Biochemist: Which surface does this minibinder cover on its target, a protein kinase family protein from Enterobacterales?

The target sequence is: MELAESSLYTEMVEGSLNKKEKIKIVLMIAEGIAWIHSKGYLHRDIKPKNILKFPDGKYKISDFGIARYMDPSEASRILTQADQFPRTPQYFDHNVVINGYSRQSDIFSLGIIIEELNIDGFDDIIIRSTDRKLSKRYISTEQLIADVKKIGEVV

The starting binder is: SARRAANYKEMARLYKAGDVAGQKELLLTILRENKGKIPDQIYEIVETMDMDVDMLEIFFLAIMTALEEQE

Structural biologist: It covers a largely hydrophobic loop stretch from target I78 to F92, helical H94, V97 and I98, and nearby R132. Residues numbered up to 71 here are the binder's. All structures and outcomes are computed, with binding predicted from a model's assessment of the interface rather than measured.

Biochemist: With that binder as the template, what do A6R, M11F and A66S do?

Structural biologist: Predicted binding is essentially unchanged, so the template stays. Positions 6 and 11 make no lasting target contact, and either side chain at 66 only grazes target I98.

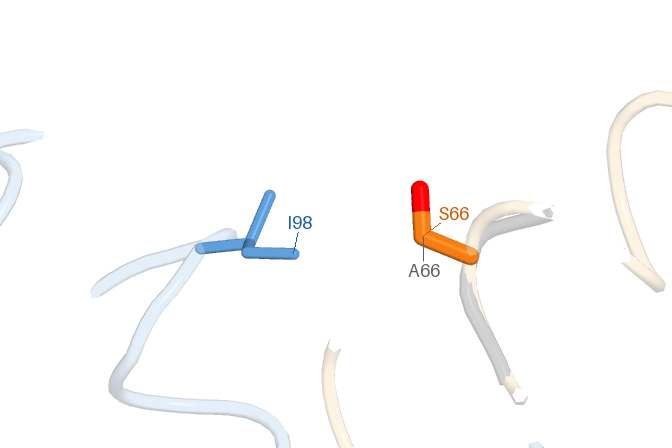
A66S beside target I98, with the old side chain gray, the new one orange and the target blue. These views use one predicted model apiece and draw its polar contacts as dashes; the text goes by what most predictions agree on, which may be fewer bonds.

Biochemist: And V20S, Q41R and T65D?

Structural biologist: The modelled interface improves, and this mutant becomes the template. In helix 3, R41 keeps glutamine's contact with target I78 and adds hydrogen bonds to the L79, V97 and I98 backbone. In helix 4, D65 replaces threonine's hydrogen bond to R132 with a salt bridge and also bonds to H94. Both plausibly contribute, while position 20 stays off the interface.

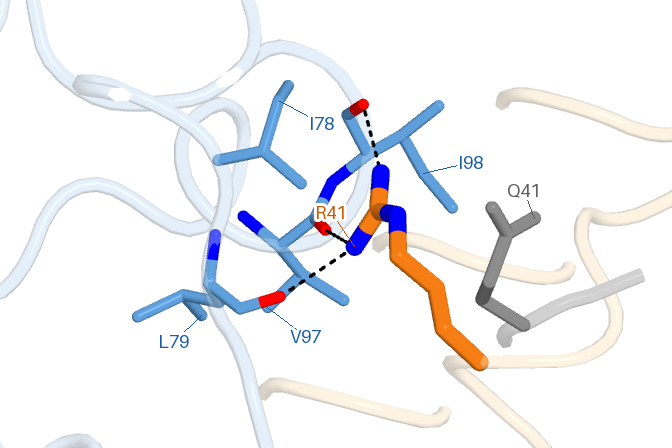
Q41R with target I78, L79, V97 and I98.

Biochemist: What about R41K with D65N?

Structural biologist: Predicted affinity is lower. Lysine keeps the charge but loses the backbone bonds, perhaps because it lacks arginine's broad array of donors. Neutral N65 holds neither target H94 nor R132.

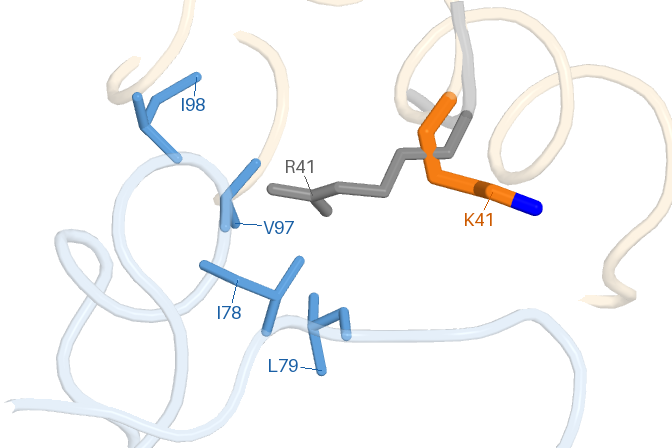
R41K with target I78, L79, V97 and I98.

Biochemist: R41E and T48H?

Structural biologist: Predicted binding is far weaker. The mutant cannot be placed reliably, so its contacts are unknown. T48 only skims target Q81, whereas R41 donates backbone hydrogen bonds that glutamate cannot, making that mutation the likelier cause.

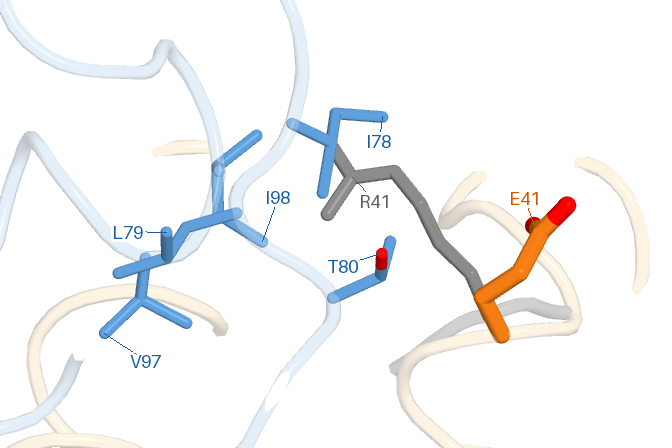
R41E with target I78, L79, T80, V97 and I98.

Biochemist: How do F59Y and D65S fare?

Structural biologist: The modelled interface deteriorates sharply, and the binder shifts. F59 lies against target F85 and V97, but tyrosine keeps only V97; its hydroxyl may suit this greasy patch poorly. S65 gives up the salt bridge and the H94 bond.

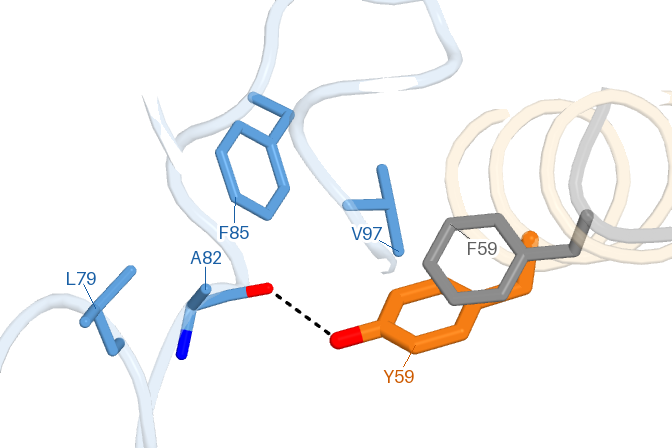
F59Y with target L79, A82, F85 and V97.

Biochemist: R41T together with D65N?

Structural biologist: This mutant is predicted to bind worse. Short T41 merely brushes target I78 and L79, without backbone bonds. N65 offers R132 a hydrogen bond in place of the salt bridge.

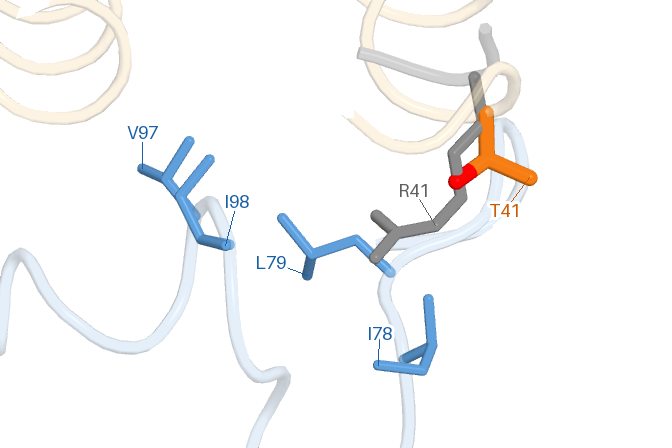
R41T with target I78, L79, V97 and I98.

Biochemist: What happens with R41I and I58K?

Structural biologist: Predicted affinity is much lower. I41 still meets target I78 but loses the hydrogen bonds. K58 retains isoleucine's contacts with P89, F92 and H94 and even bonds to the P89 and F92 backbone, though burying its charge may cost more than that repays.

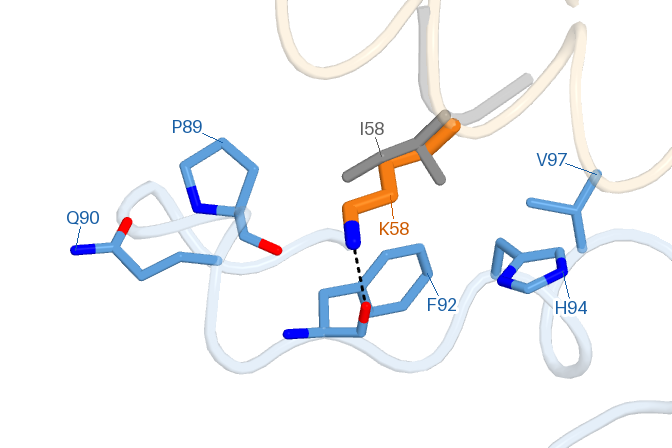
I58K with target P89, F92 and H94.

Biochemist: A62M and D65E?

Structural biologist: Binding is predicted to be far weaker, and no dependable arrangement emerges. A62 sits against target H94 and V97, with D65 next to H94 and R132, so lengthening both may crowd the site.

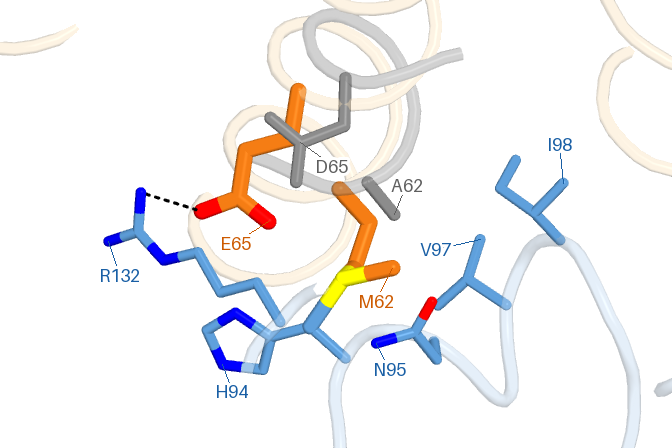
A62M and D65E with target H94, V97, I98 and R132.

Biochemist: And L61E with A62E?

Structural biologist: The modelled interface deteriorates. E61 loses leucine's faint contact with target H94, while E62 keeps alanine's contacts and gains a salt bridge to R132. Binder R41 and I42 let go of V97, however, which may outweigh that gain.

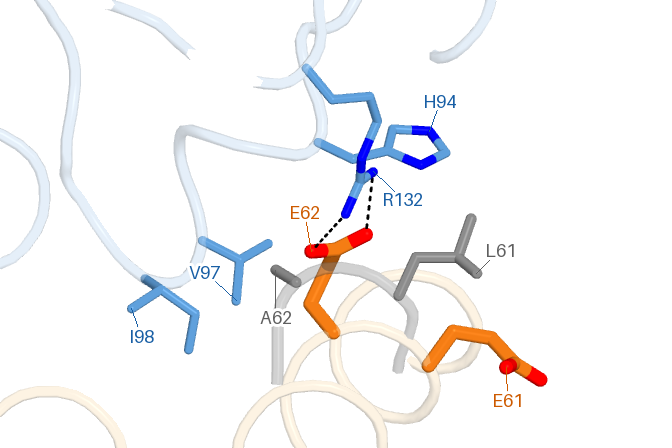
A62E and L61E with target H94, V97, I98 and R132.

Biochemist: What if L61E comes with D65F?

Structural biologist: Predicted affinity is about the same, and the template stays. F65 rests against target R132 without aspartate's polar bonds, while E61 takes over hydrogen bonding to H94. That may compensate, suggesting the salt bridge is replaceable.

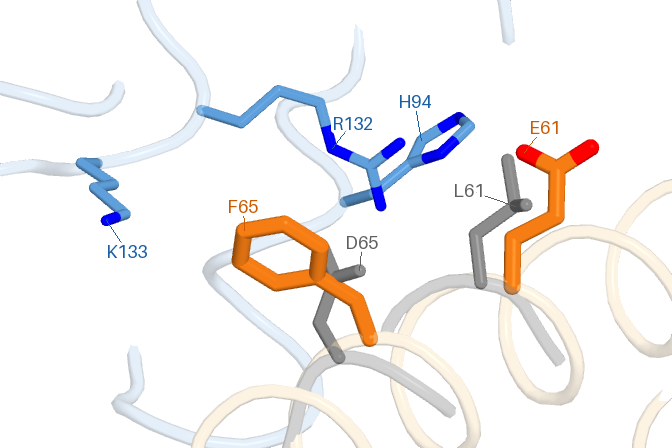
D65F and L61E with target H94, R132 and K133.

Biochemist: M49H and A66K?

Structural biologist: Predicted binding is stronger, and both mutations enter the template. In a binder loop, H49 preserves methionine's contacts with target Q81 and F85, and its polar ring adds hydrogen bonds to the Q81 and D83 backbone. K66 leans on I98 as alanine does, so histidine seems the likelier contributor, though neither is tested alone.

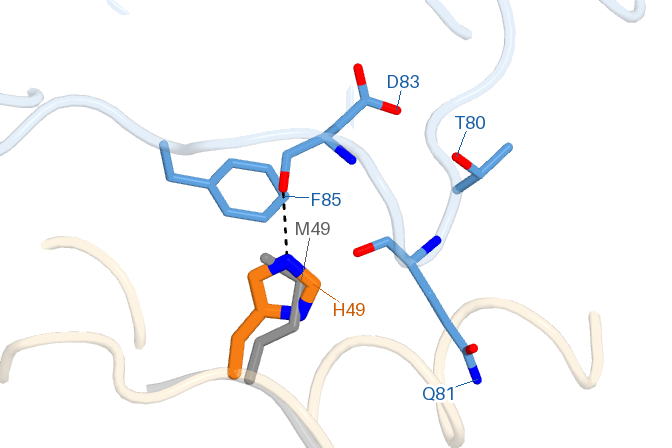
M49H with target T80, Q81, D83 and F85.

Biochemist: How about R41Q and D52G?

Structural biologist: The pair is predicted to bind worse. Returning to glutamine removes the backbone bonds to target V97 and I98, and glycine drops a marginal contact with R87. Binder H49 also loses its bond to D83.

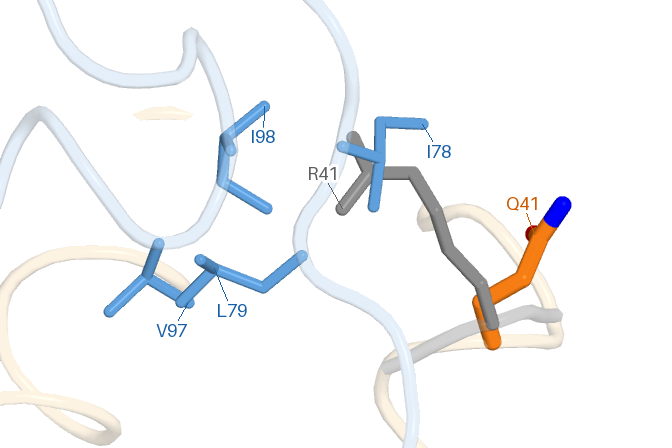
R41Q with target I78, L79, V97 and I98.

Biochemist: I58A, D65E and K66R?

Structural biologist: The modelled interface deteriorates greatly. Alanine gives up isoleucine's fit against target P89, F92 and H94, and the binder moves. E65 now bonds to L134 and S135 instead of H94 and R132, and R66 to the I98 backbone. These new bonds apparently cannot replace the original seating.

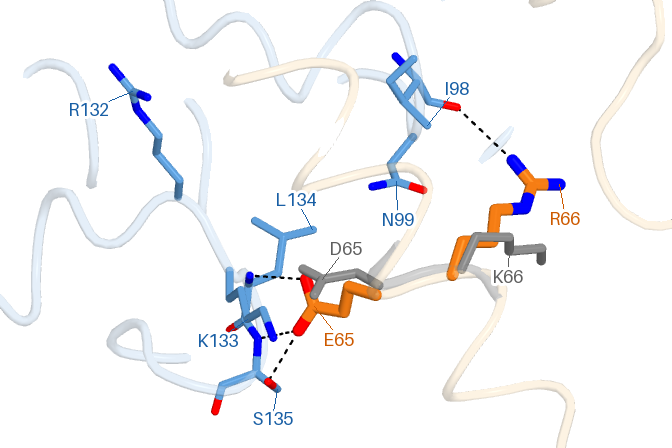
D65E and K66R with target I98, R132, L134 and S135, the old binder laid onto the new pose.

Biochemist: What do Y8E and D52S give?

Structural biologist: Predicted affinity is higher, making this the template. Where loop residue D52 hardly reaches target R87, serine hydrogen bonds to its backbone, a plausible source of the gain. Neither residue at position 8 has a lasting target contact, so contacts cannot explain any part it plays.

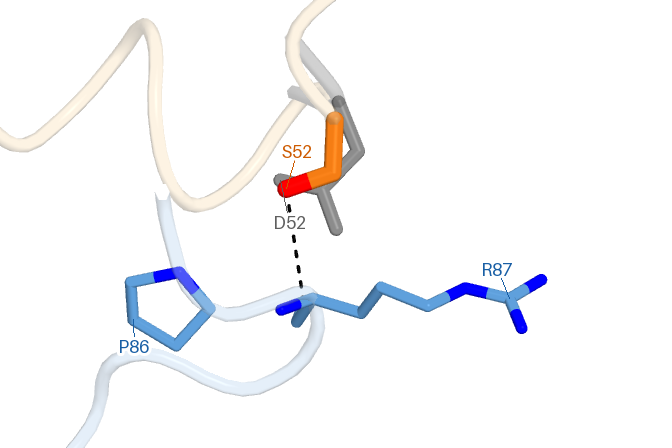
D52S with target P86 and R87.

Biochemist: F59Y combined with L61E?

Structural biologist: Predicted binding is much weaker. Tyrosine again loses target F85, and E61 loosens the contacts leucine now makes with H94 and R132. Both F59Y mutants fare badly, which casts suspicion on the hydroxyl without isolating it.

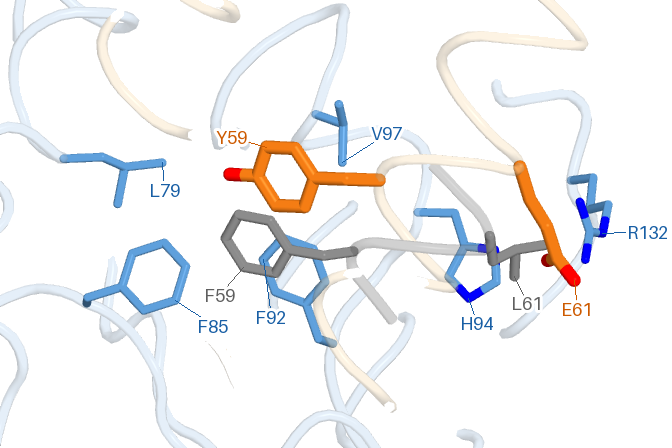
F59Y and L61E with target F85, H94, V97 and R132.

Biochemist: E44T, I45T and H49Y?

Structural biologist: That mutant has lower predicted affinity. T44 loses glutamate's hydrogen bond to target Q81, and the smaller T45 keeps F85 but leaves L79 and T80. Y49 lies against Q81 and A82 without histidine's backbone bonds.

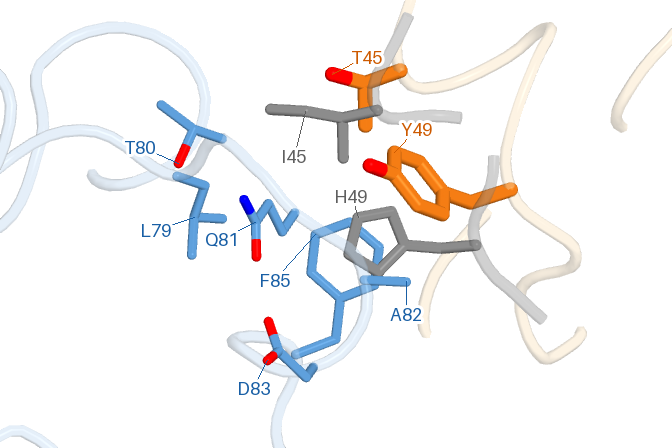
H49Y and I45T with target L79, T80, Q81, D83 and F85.

Biochemist: And I45V, F59W and D65N?

Structural biologist: It is predicted to bind far worse, with no trustworthy placement. Valine may underfill the space by target L79, T80 and F85, tryptophan may crowd F85 and V97, and asparagine removes the charge facing R132.

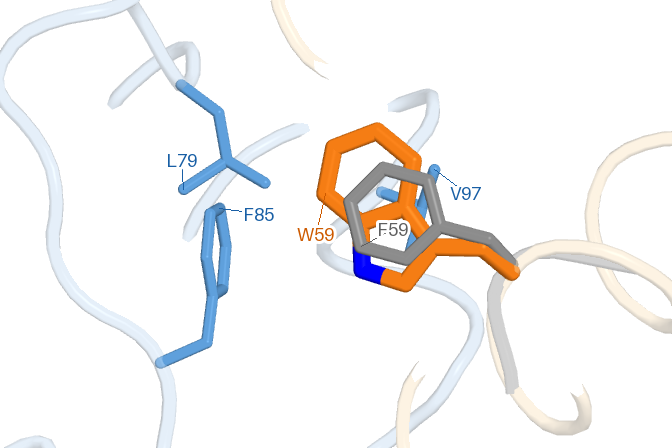
F59W with target L79, F85 and V97, the mutant laid onto the template's pose.

Biochemist: Which design comes out best overall?

Structural biologist: The template carrying Y8E, V20S, Q41R, M49H, D52S, T65D and A66K. It is predicted to bind far better than the start, with a confidently modelled interface.

Its sequence is: SARRAANEKEMARLYKAGDSAGQKELLLTILRENKGKIPDRIYEIVETHDMSVDMLEIFFLAIMDKLEEQE

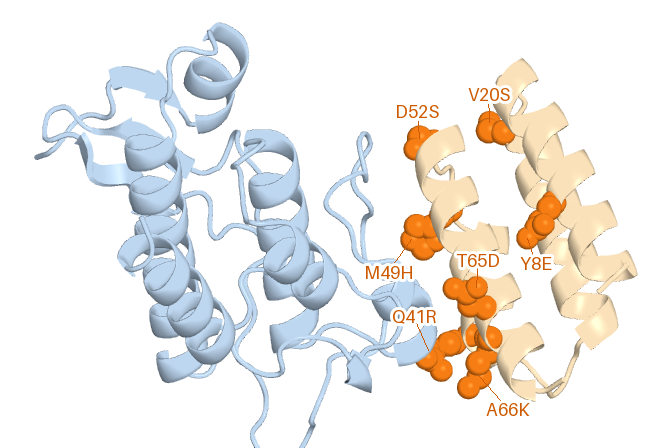
The final complex, with the target pale blue, the binder pale orange and side chains that differ from the start as orange spheres.

Biochemist: So what does this target want from a binder?

Structural biologist: The predictions favor a closely fitted hydrophobic center: binder I45, M55 and F59 around target F85, I58 against P89, F92 and H94, and a small A62 beside H94 and V97. Around it, they favor side chains that hydrogen bond to the target's backbone, namely arginine at 41, histidine at 49 and serine at 52. Aspartate at 65 suits target H94 and R132, although F65 paired with E61 does about as well.

They disfavor replacing R41, shrinking I45, charging or trimming I58, and enlarging F59 or A62. Those lessons are inferred from combined mutations, but they share a theme: new polar bonds tend to help the modelled interface when the existing fit survives.